Mutating an antibody Fv against Shewanella TapY2

The target is a TapY2 family type IVa secretion system protein from Shewanella.

Target sequence: MKLLPLFIVGLTFSITAYGDELPITYKCFIETQHGADIANFSWLENDLVKEQAAILTQDVSTMTGKRGVVRHIDECVKLDQKFKSKIANKIDQEITQ

Starting Fv, numbered sequentially along each chain: VH: QVQLLESGAELARPGASVKLSCKASGYTFSKYLMQWVRQRPGQGLEWIGAIVPYLRYARYSQKFKGKATLTADTSSSTASMQLSSLASEDSAVYYCARIIPDESYWGQGTSVTVSS VL: DIQMTQSPSSLSASLGGKVTITCKANQDVSNKLAWYQHKPGKGPRLLIYYASNLASGISSRFSGSGSGRDYSFSISNLEPEDAATYYCLQRYKEPLTFGGGTKLEIK

In silico complex, binder last:
């Protein structure tokens, strides 16, 4: 740990510990000016609502290789999960296959 | 066709509150960001904040925290902004808008006049 | 917050002429800059997005350029209908911030 031990031994873990959550990769089924698409994001789970709000109206790279403006988000799930939407899962399968 | 229809002009006394509304049509209201912008007399445009109805999440410019409160009613496709503790500097035209990089849709504006 | 410094604040020009308006950001906004036209009693109208792209239905008399922190907007062959206030808008980071505006009068 690059932070000072101090009796700061307790602080050694604060970089990697409970307060330093690791990002989770989410896949989001979105509407763009080019139609429905999937985009991946790495977000802290506690920030999921904030991060979804932040990408609305923004230009993002999508999994079909296009850049698109996020007009709305239908669903975000963790990378290893299935979408509720059959259309989203079909697109997801085509990308990963 | 996207349309944003704002509520009528407001005349208020200092210290009062007003609630402005913006009724949306032509799209799925709950899924899209709604933004609010104002223009004071003789001044430029100021972004107030935005709400995502689906997420029940609002974000504000620091200047308007505590002044403006954004809400959305998905059953009526209506976004609202409450302005509290009105002062003369809150007299302005207030717009609701969908602002995206390559398109924008704006209401016609609601005039708020605060006078003693 | 990102500050947008727009110049000039007002302008008077003749029909058929050309005007240029500038915006300078206090940090890089990566071409996420738009130009709007605003007339009293109406909502603003998008003219230019991503610094240089014409919005749908907008005349090629309007143009934009720039990158990083420094952006320019021009109107050529001025028409009476161009009398309005013009604003730049950065969309790189919330809060979205407008320039101070440029009031254009046609003599």
């Amino acid at each position: 740990m690059k932070l000072l031990p101090l009796f700061i031994v307790g602080l050694t873990f604060s970089i990697t510990a409970y307060g330093d959550e690791l990002p989770i990769t989410y896949k989001c089924f979105i509407e763009t000016q080019h139609g429905a698409d999937i985009a991946n994001f790495s977000w802290l789970e506690n920030d999921l609502v904030k991060e979804q709000a932040a990408i609305l109206t923004q230009d993002v790279s999508t999994m079909t290789g296009k850049r698109g403006v996020v007009r709305h988000i239908d669903e975000c799930v963790k990378l290893d999960q299935k979408f509720k939407s059959k259309i989203a899962n079909k697109i997801d399968q085509e990308i990963t296959q | 066709q996207v349309q944003l229809l704002e509520s009528g002009a407001e005349l208020a006394r200092p210290g009062a509150s007003v609630k402005l509304s913006c009724k949306a049509s032509g799209y799925t209201f709950s899924k899209y960001l709604m933004q609010w912008v104002r223009q004071r007399p003789g001044q430029g445009l100021e972004w107030i904040g935005a709400i995502v109805p689906y997420l029940r999440y609002a974000r504000y410019s620091q200047k308007f925290k505590g002044k403006a409160t954004l809400t959305a009613d998905t059953s009526s496709s209506t976004a609202s902004m409450q302005l509290s503790s009105l002062a003369s500097e809150d007299s302005a035209v207030y717009y609701c808008a969908r602002i995206i990089p390559d398109e924008s849709y704006w209401g016609q504006g609601t005039s708020v006049t605060v006078s003693s | 917050d990102i500050q947008m410094t727009q110049s000039p604040s007002s302008l008077s020009a003749s029909l058929g002429g050309k005007v240029t308006i500038t915006c300078k950001a206090n940090q890089d906004v990566s071409n996420k800059l738009a130009w709007y036209q605003h007339k009293p009693g109406k909502g603003p109208r998008l003219l230019i997005y991503y610094a240089s792209n014409l919005a749908s239905g907008i005349s090629s008399r309007f143009s934009g350029s720039g990158s990083g922190r420094d952006y320019s907007f021009s109107i050529s062959n001025l028409e009476p209908e161009d009398a309005a206030t013009y604003y730049c808008l950065q969309r790189y980071k919330e809060p979205l911030t407008f320039g101070g505006g440029t009031k254009l009068e046609i003599k």

All structures and binding effects here, however plausible, are computed predictions rather than measurements.

We begin with VH P101G, which ranks better than the starting design. Pro101, in CDR-H3, rests against the target's Thr57 and Val69, whereas glycine only grazes them. VH Ile100 also leaves Thr57, while VL Arg91 gains a backbone hydrogen bond to the target's Gln58. Removing the rigid proline may let the loops settle more comfortably. This mutant becomes the current lead.

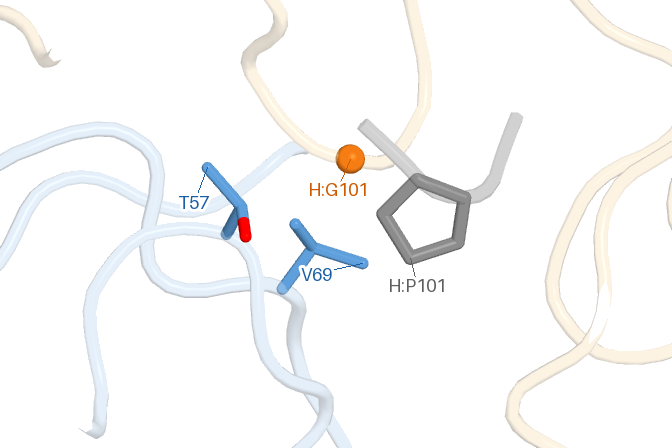
VH P101G by Thr57 and Val69, with the old side chain gray, the new one orange and target residues blue. Dashes in these pictures mark polar contacts in a single prediction; some don't hold up in repeat predictions, and the text doesn't count them.

VH Y32S + Y57W + D102E ranks level with the current lead, which stays. In CDR-H1, Ser32 gives up tyrosine's hydrogen bond to the target's Glu31 and its packing against Arg71 and His72, bonding to the Arg71 backbone instead. In CDR-H2, Trp57 covers the target's Val49, Lys50 and Ala53, as tyrosine does. In CDR-H3, Glu102 trades a salt bridge with the target's Arg71 for a hydrogen bond to Gln33. Gains and losses may cancel.

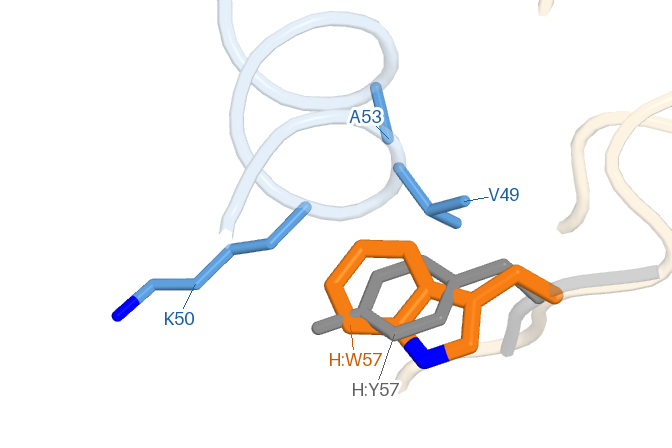
VH Y57W beside the target's Val49, Lys50 and Ala53.

For VL Y49R, the predicted effect is negative. This framework tyrosine lies against the target's Val69, and arginine finds no lasting contact. A flat ring probably suits that nonpolar spot better than a flexible, charged chain.

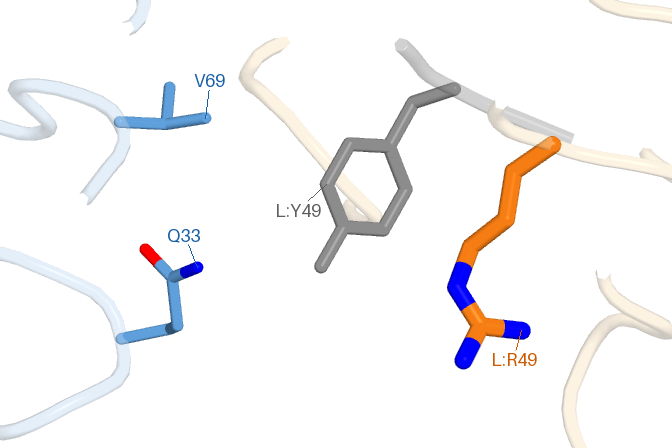
VL Y49R near the target's Gln33 and Val69.

VH L33G also comes out behind in the prediction. Leu33, in CDR-H1, sits against the target's Thr57, while glycine merely brushes Leu56. VH Arg59 loses its hydrogen bond to the target's Ala53 backbone too. Deleting the side chain likely leaves a gap.

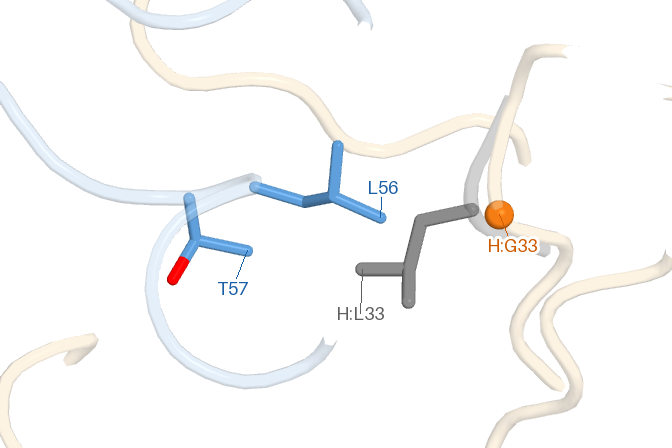
VH L33G with the target's Leu56 and Thr57.

Next, VH K31T + VL K32T + VL R91N ranks lower. VH Thr31 hydrogen-bonds to the target's His72 but forfeits lysine's salt bridge to Asp74. VL Thr32 loses a faint contact with the target's Gln58 and Asp59. In CDR-L3, Asn91 keeps arginine's hydrogen bonds but no longer packs against the target's Thr57. Lost charge or reach could be responsible, though no single mutation can be blamed.

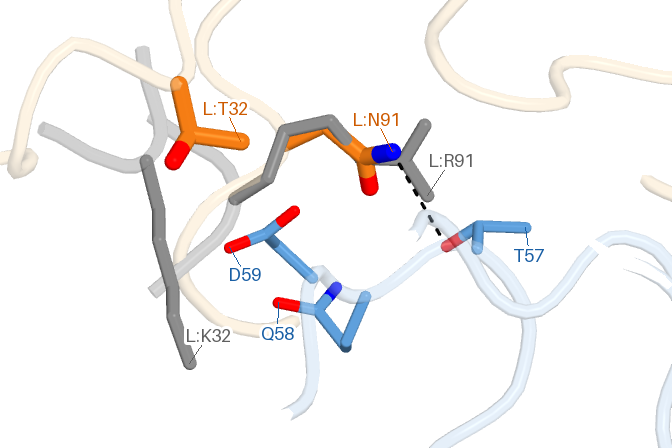
VL R91N and K32T near the target's Thr57, Gln58 and Asp59.

VH V52P + Y54W + L55K is far inferior by the score. In the current lead, these CDR-H2 residues face a helical patch of the target and its surroundings: Val52 meets Ala53 and Leu56, Leu55 meets Val49, Gln52 and Ala53, and Tyr54 sits lightly alongside. The mutant cannot be placed reliably on the target. Proline might distort the loop, tryptophan crowd it, or lysine bring charge into a largely nonpolar contact.

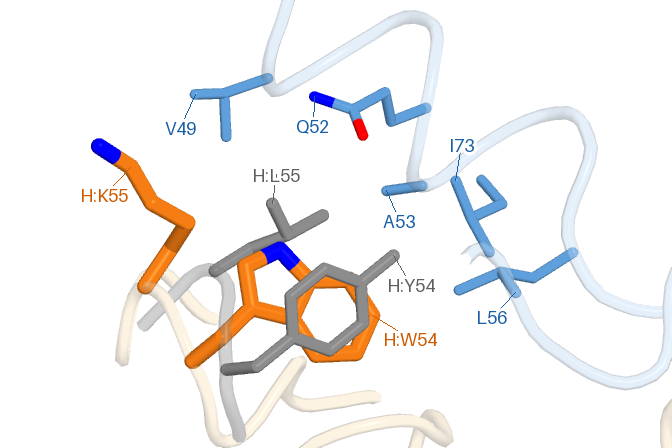
VH L55K and Y54W, overlaid on the current lead's pose, with the target's Val49, Gln52, Ala53, Leu56 and Ile73.

VH K31M + VH I100V + VL R91Q ranks worse. VH Met31 touches the target's His72 and Asp74 but cannot form a salt bridge. VH Val100 still leans on the target's Arg71, as isoleucine does. VL Gln91 keeps the backbone bond to the target's Gln58 but lets go of Thr57. Again VH 31 and VL 91 lose their positive charges together, so we cannot separate their effects.

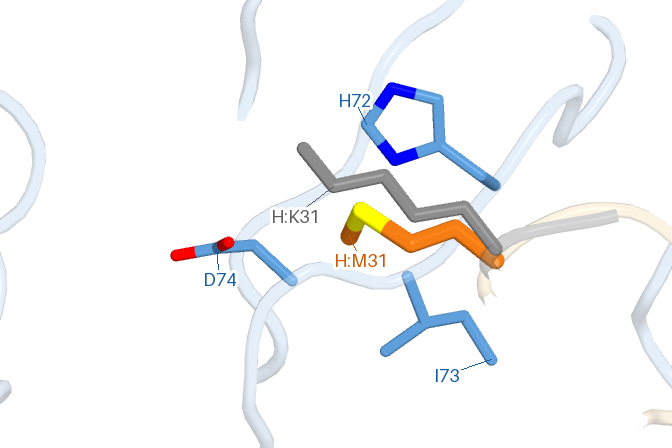
VH K31M beside the target's His72, Ile73 and Asp74.

With VH K31R + R59L + E103D, the predicted effect is positive. Arg31 keeps the salt bridge to the target's Asp74, adds one to Glu31, and hydrogen-bonds to His72. Leu59 loses the hydrogen bond to the target's Ala53 backbone, and Asp103 drops the salt bridge to Arg71. Arginine's broad charged head, spanning the acidic residues, is a plausible source of the gain, but it is not tested alone. All three mutations enter the current lead.

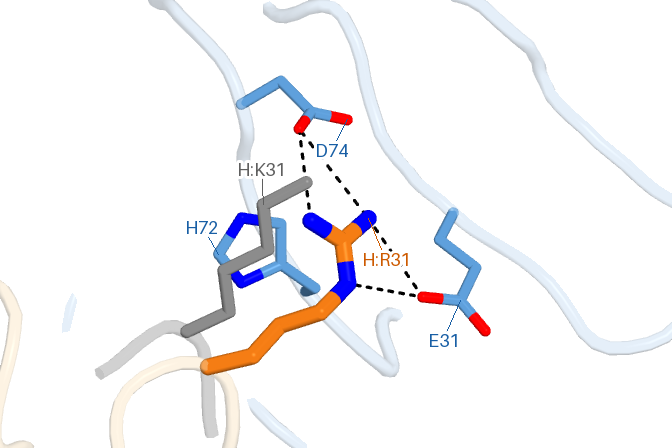
VH K31R with the target's Glu31, His72 and Asp74.

VH R31D + VH L55F + VL Y50W comes out far behind in the prediction, and no dependable binding arrangement emerges. Aspartate would put a negative charge near the target's Glu31 and Asp74, where we expect repulsion. Larger rings also replace VH Leu55, at the target's helix, and VL Tyr50, a CDR-L2 residue that meets the target's Asp59 and Arg67. Any of these could contribute.

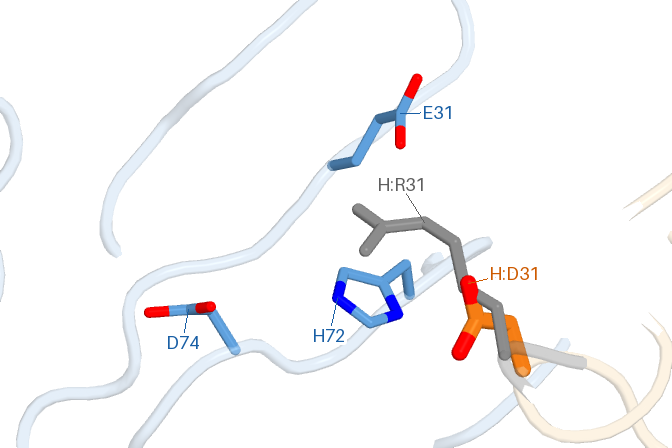
VH R31D with the target's Glu31, His72 and Asp74.

VH L55E, on its own, ranks far lower. Leucine nestles against the target's Gln52 and Ala53, and with glutamate the model finds no convincing placement for the Fv. The likely cost is burying a charge where a hydrocarbon side chain fits.

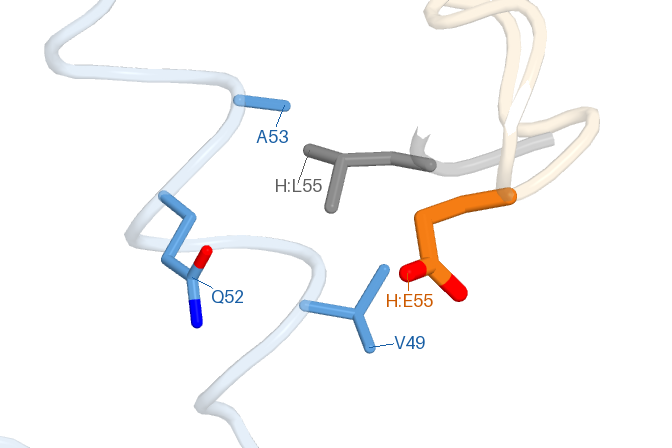
VH L55E near the target's Val49, Gln52 and Ala53.

VH I99D is far superior by the score. Both isoleucine and aspartate at this CDR-H3 position only skim the target's Thr57, so direct contacts do not explain the gain. Elsewhere, VH Leu33 regains its packing against the target's Thr57, VH Asp102 meets Gln33, and VL Lys32 hydrogen-bonds to Gln58. An indirect effect on loop shape is possible. We carry Asp99 forward in the current lead.

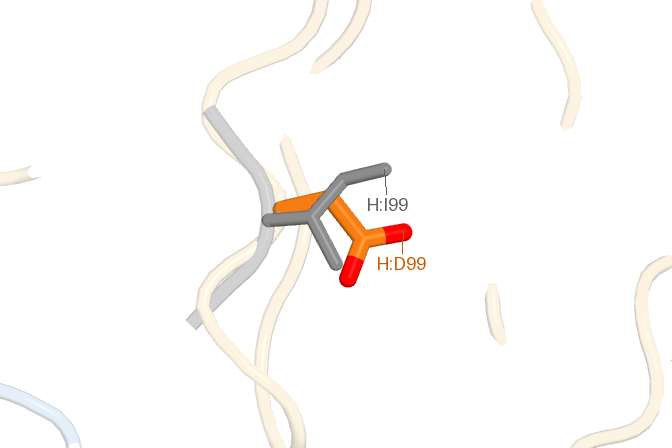
VH I99D, with no target residue close enough to be drawn.

VH L55V ranks worse. Valine fails to hold leucine's contacts with the target's Gln52 and Ala53, and VL Arg91 stops packing against Thr57. Taken with the glutamate result, this suggests that VH 55 needs reach as well as nonpolar character.

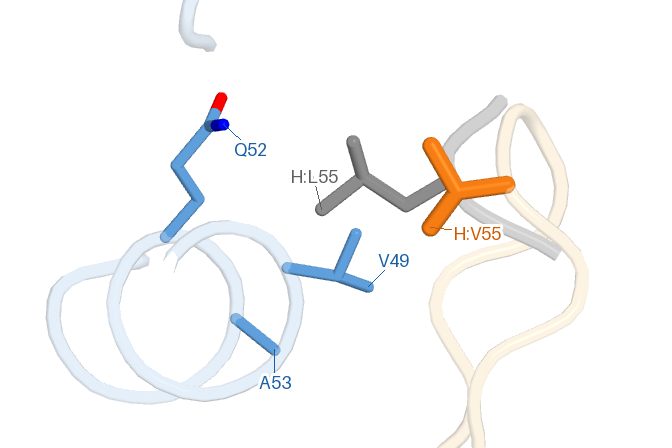
VH L55V near the target's Val49, Gln52 and Ala53.

The predicted effect of VH R31H is negative. Histidine keeps the packing and backbone hydrogen bond with the target's His72, but the salt bridges to Glu31 and Asp74 disappear. This single mutation supports the idea that a long, positive side chain matters here, since histidine is shorter and mostly neutral.

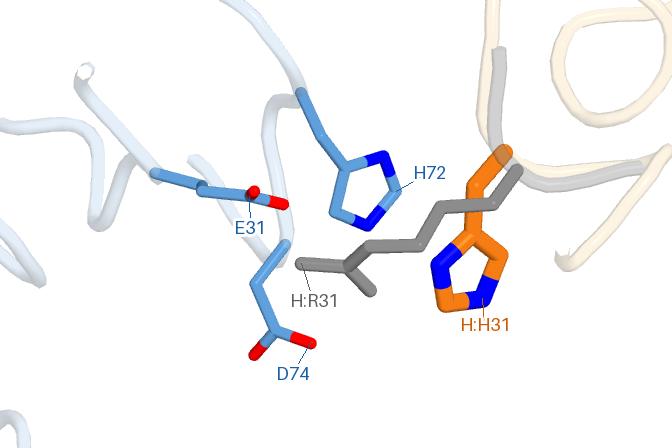
VH R31H with the target's Glu31, His72 and Asp74.

VH Y54K + VL Y50D + VL R91K ranks far lower. VH Lys54 bonds to the target's backbone at Ile73 and Asp74 but loses the ring's packing against His72. VL Asp50 abandons the target's Asp59 and Arg67, and VL Lys91 releases Thr57. VH Arg31 also loses its salt bridge to the target's Glu31 and its hydrogen bonds to His72. The damage is spread across both chains and may have several causes.

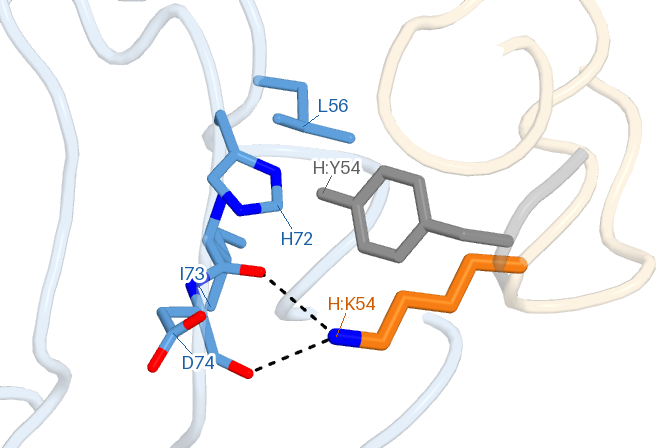
VH Y54K beside the target's Leu56, His72, Ile73 and Asp74.

VH Y54H leaves the ranking essentially unchanged, and the current lead stays. Like tyrosine, histidine lies against the target's His72 and hydrogen-bonds to the Ile73 backbone. Either polar ring appears to serve.

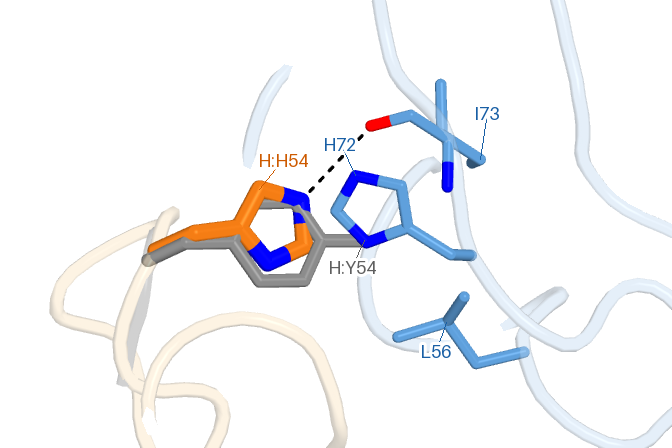
VH Y54H beside the target's Leu56, His72 and Ile73.

The best design therefore carries VH K31R + R59L + I99D + P101G + E103D, with VL unchanged. It ranks far higher than the start, and its interface is predicted with confidence.

Final sequence: VH: QVQLLESGAELARPGASVKLSCKASGYTFSRYLMQWVRQRPGQGLEWIGAIVPYLRYALYSQKFKGKATLTADTSSSTASMQLSSLASEDSAVYYCARDIGDDSYWGQGTSVTVSS VL: DIQMTQSPSSLSASLGGKVTITCKANQDVSNKLAWYQHKPGKGPRLLIYYASNLASGISSRFSGSGSGRDYSFSISNLEPEDAATYYCLQRYKEPLTFGGGTKLEIK

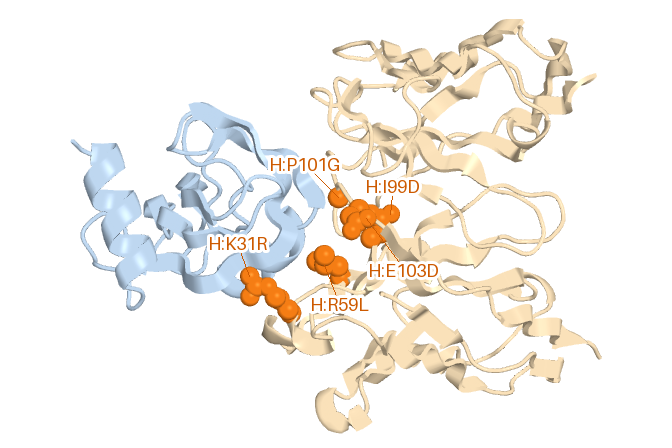
The whole final complex, with the target pale blue, the Fv pale orange and side chains that differ from the start as orange spheres.

What does this target want? The predictions favor a long, positive side chain at VH 31, with arginine bridging the target's Glu31 and Asp74, and a polar ring at VH 54 against His72. They favor leucine at VH 55 against the target's helix, flanked by the retained Val52 and Tyr57, and leucine at VH 33 over Leu56 and Thr57. In CDR-H3 they prefer aspartate at 99 and glycine at 101, probably for indirect reasons, while Asp102 pairs with the target's Arg71.

On VL, they favor tyrosine at 49 against the target's Val69. Tyr50 at the target's Asp59 and Arg67, and Arg91 at Thr57 and Gln58, also look worth keeping, although both are changed only in combinations. The predictions argue against charged or shorter side chains at VH 55, losing the positive charge at VH 31, stripping VH 33 to glycine, and putting arginine at VL 49.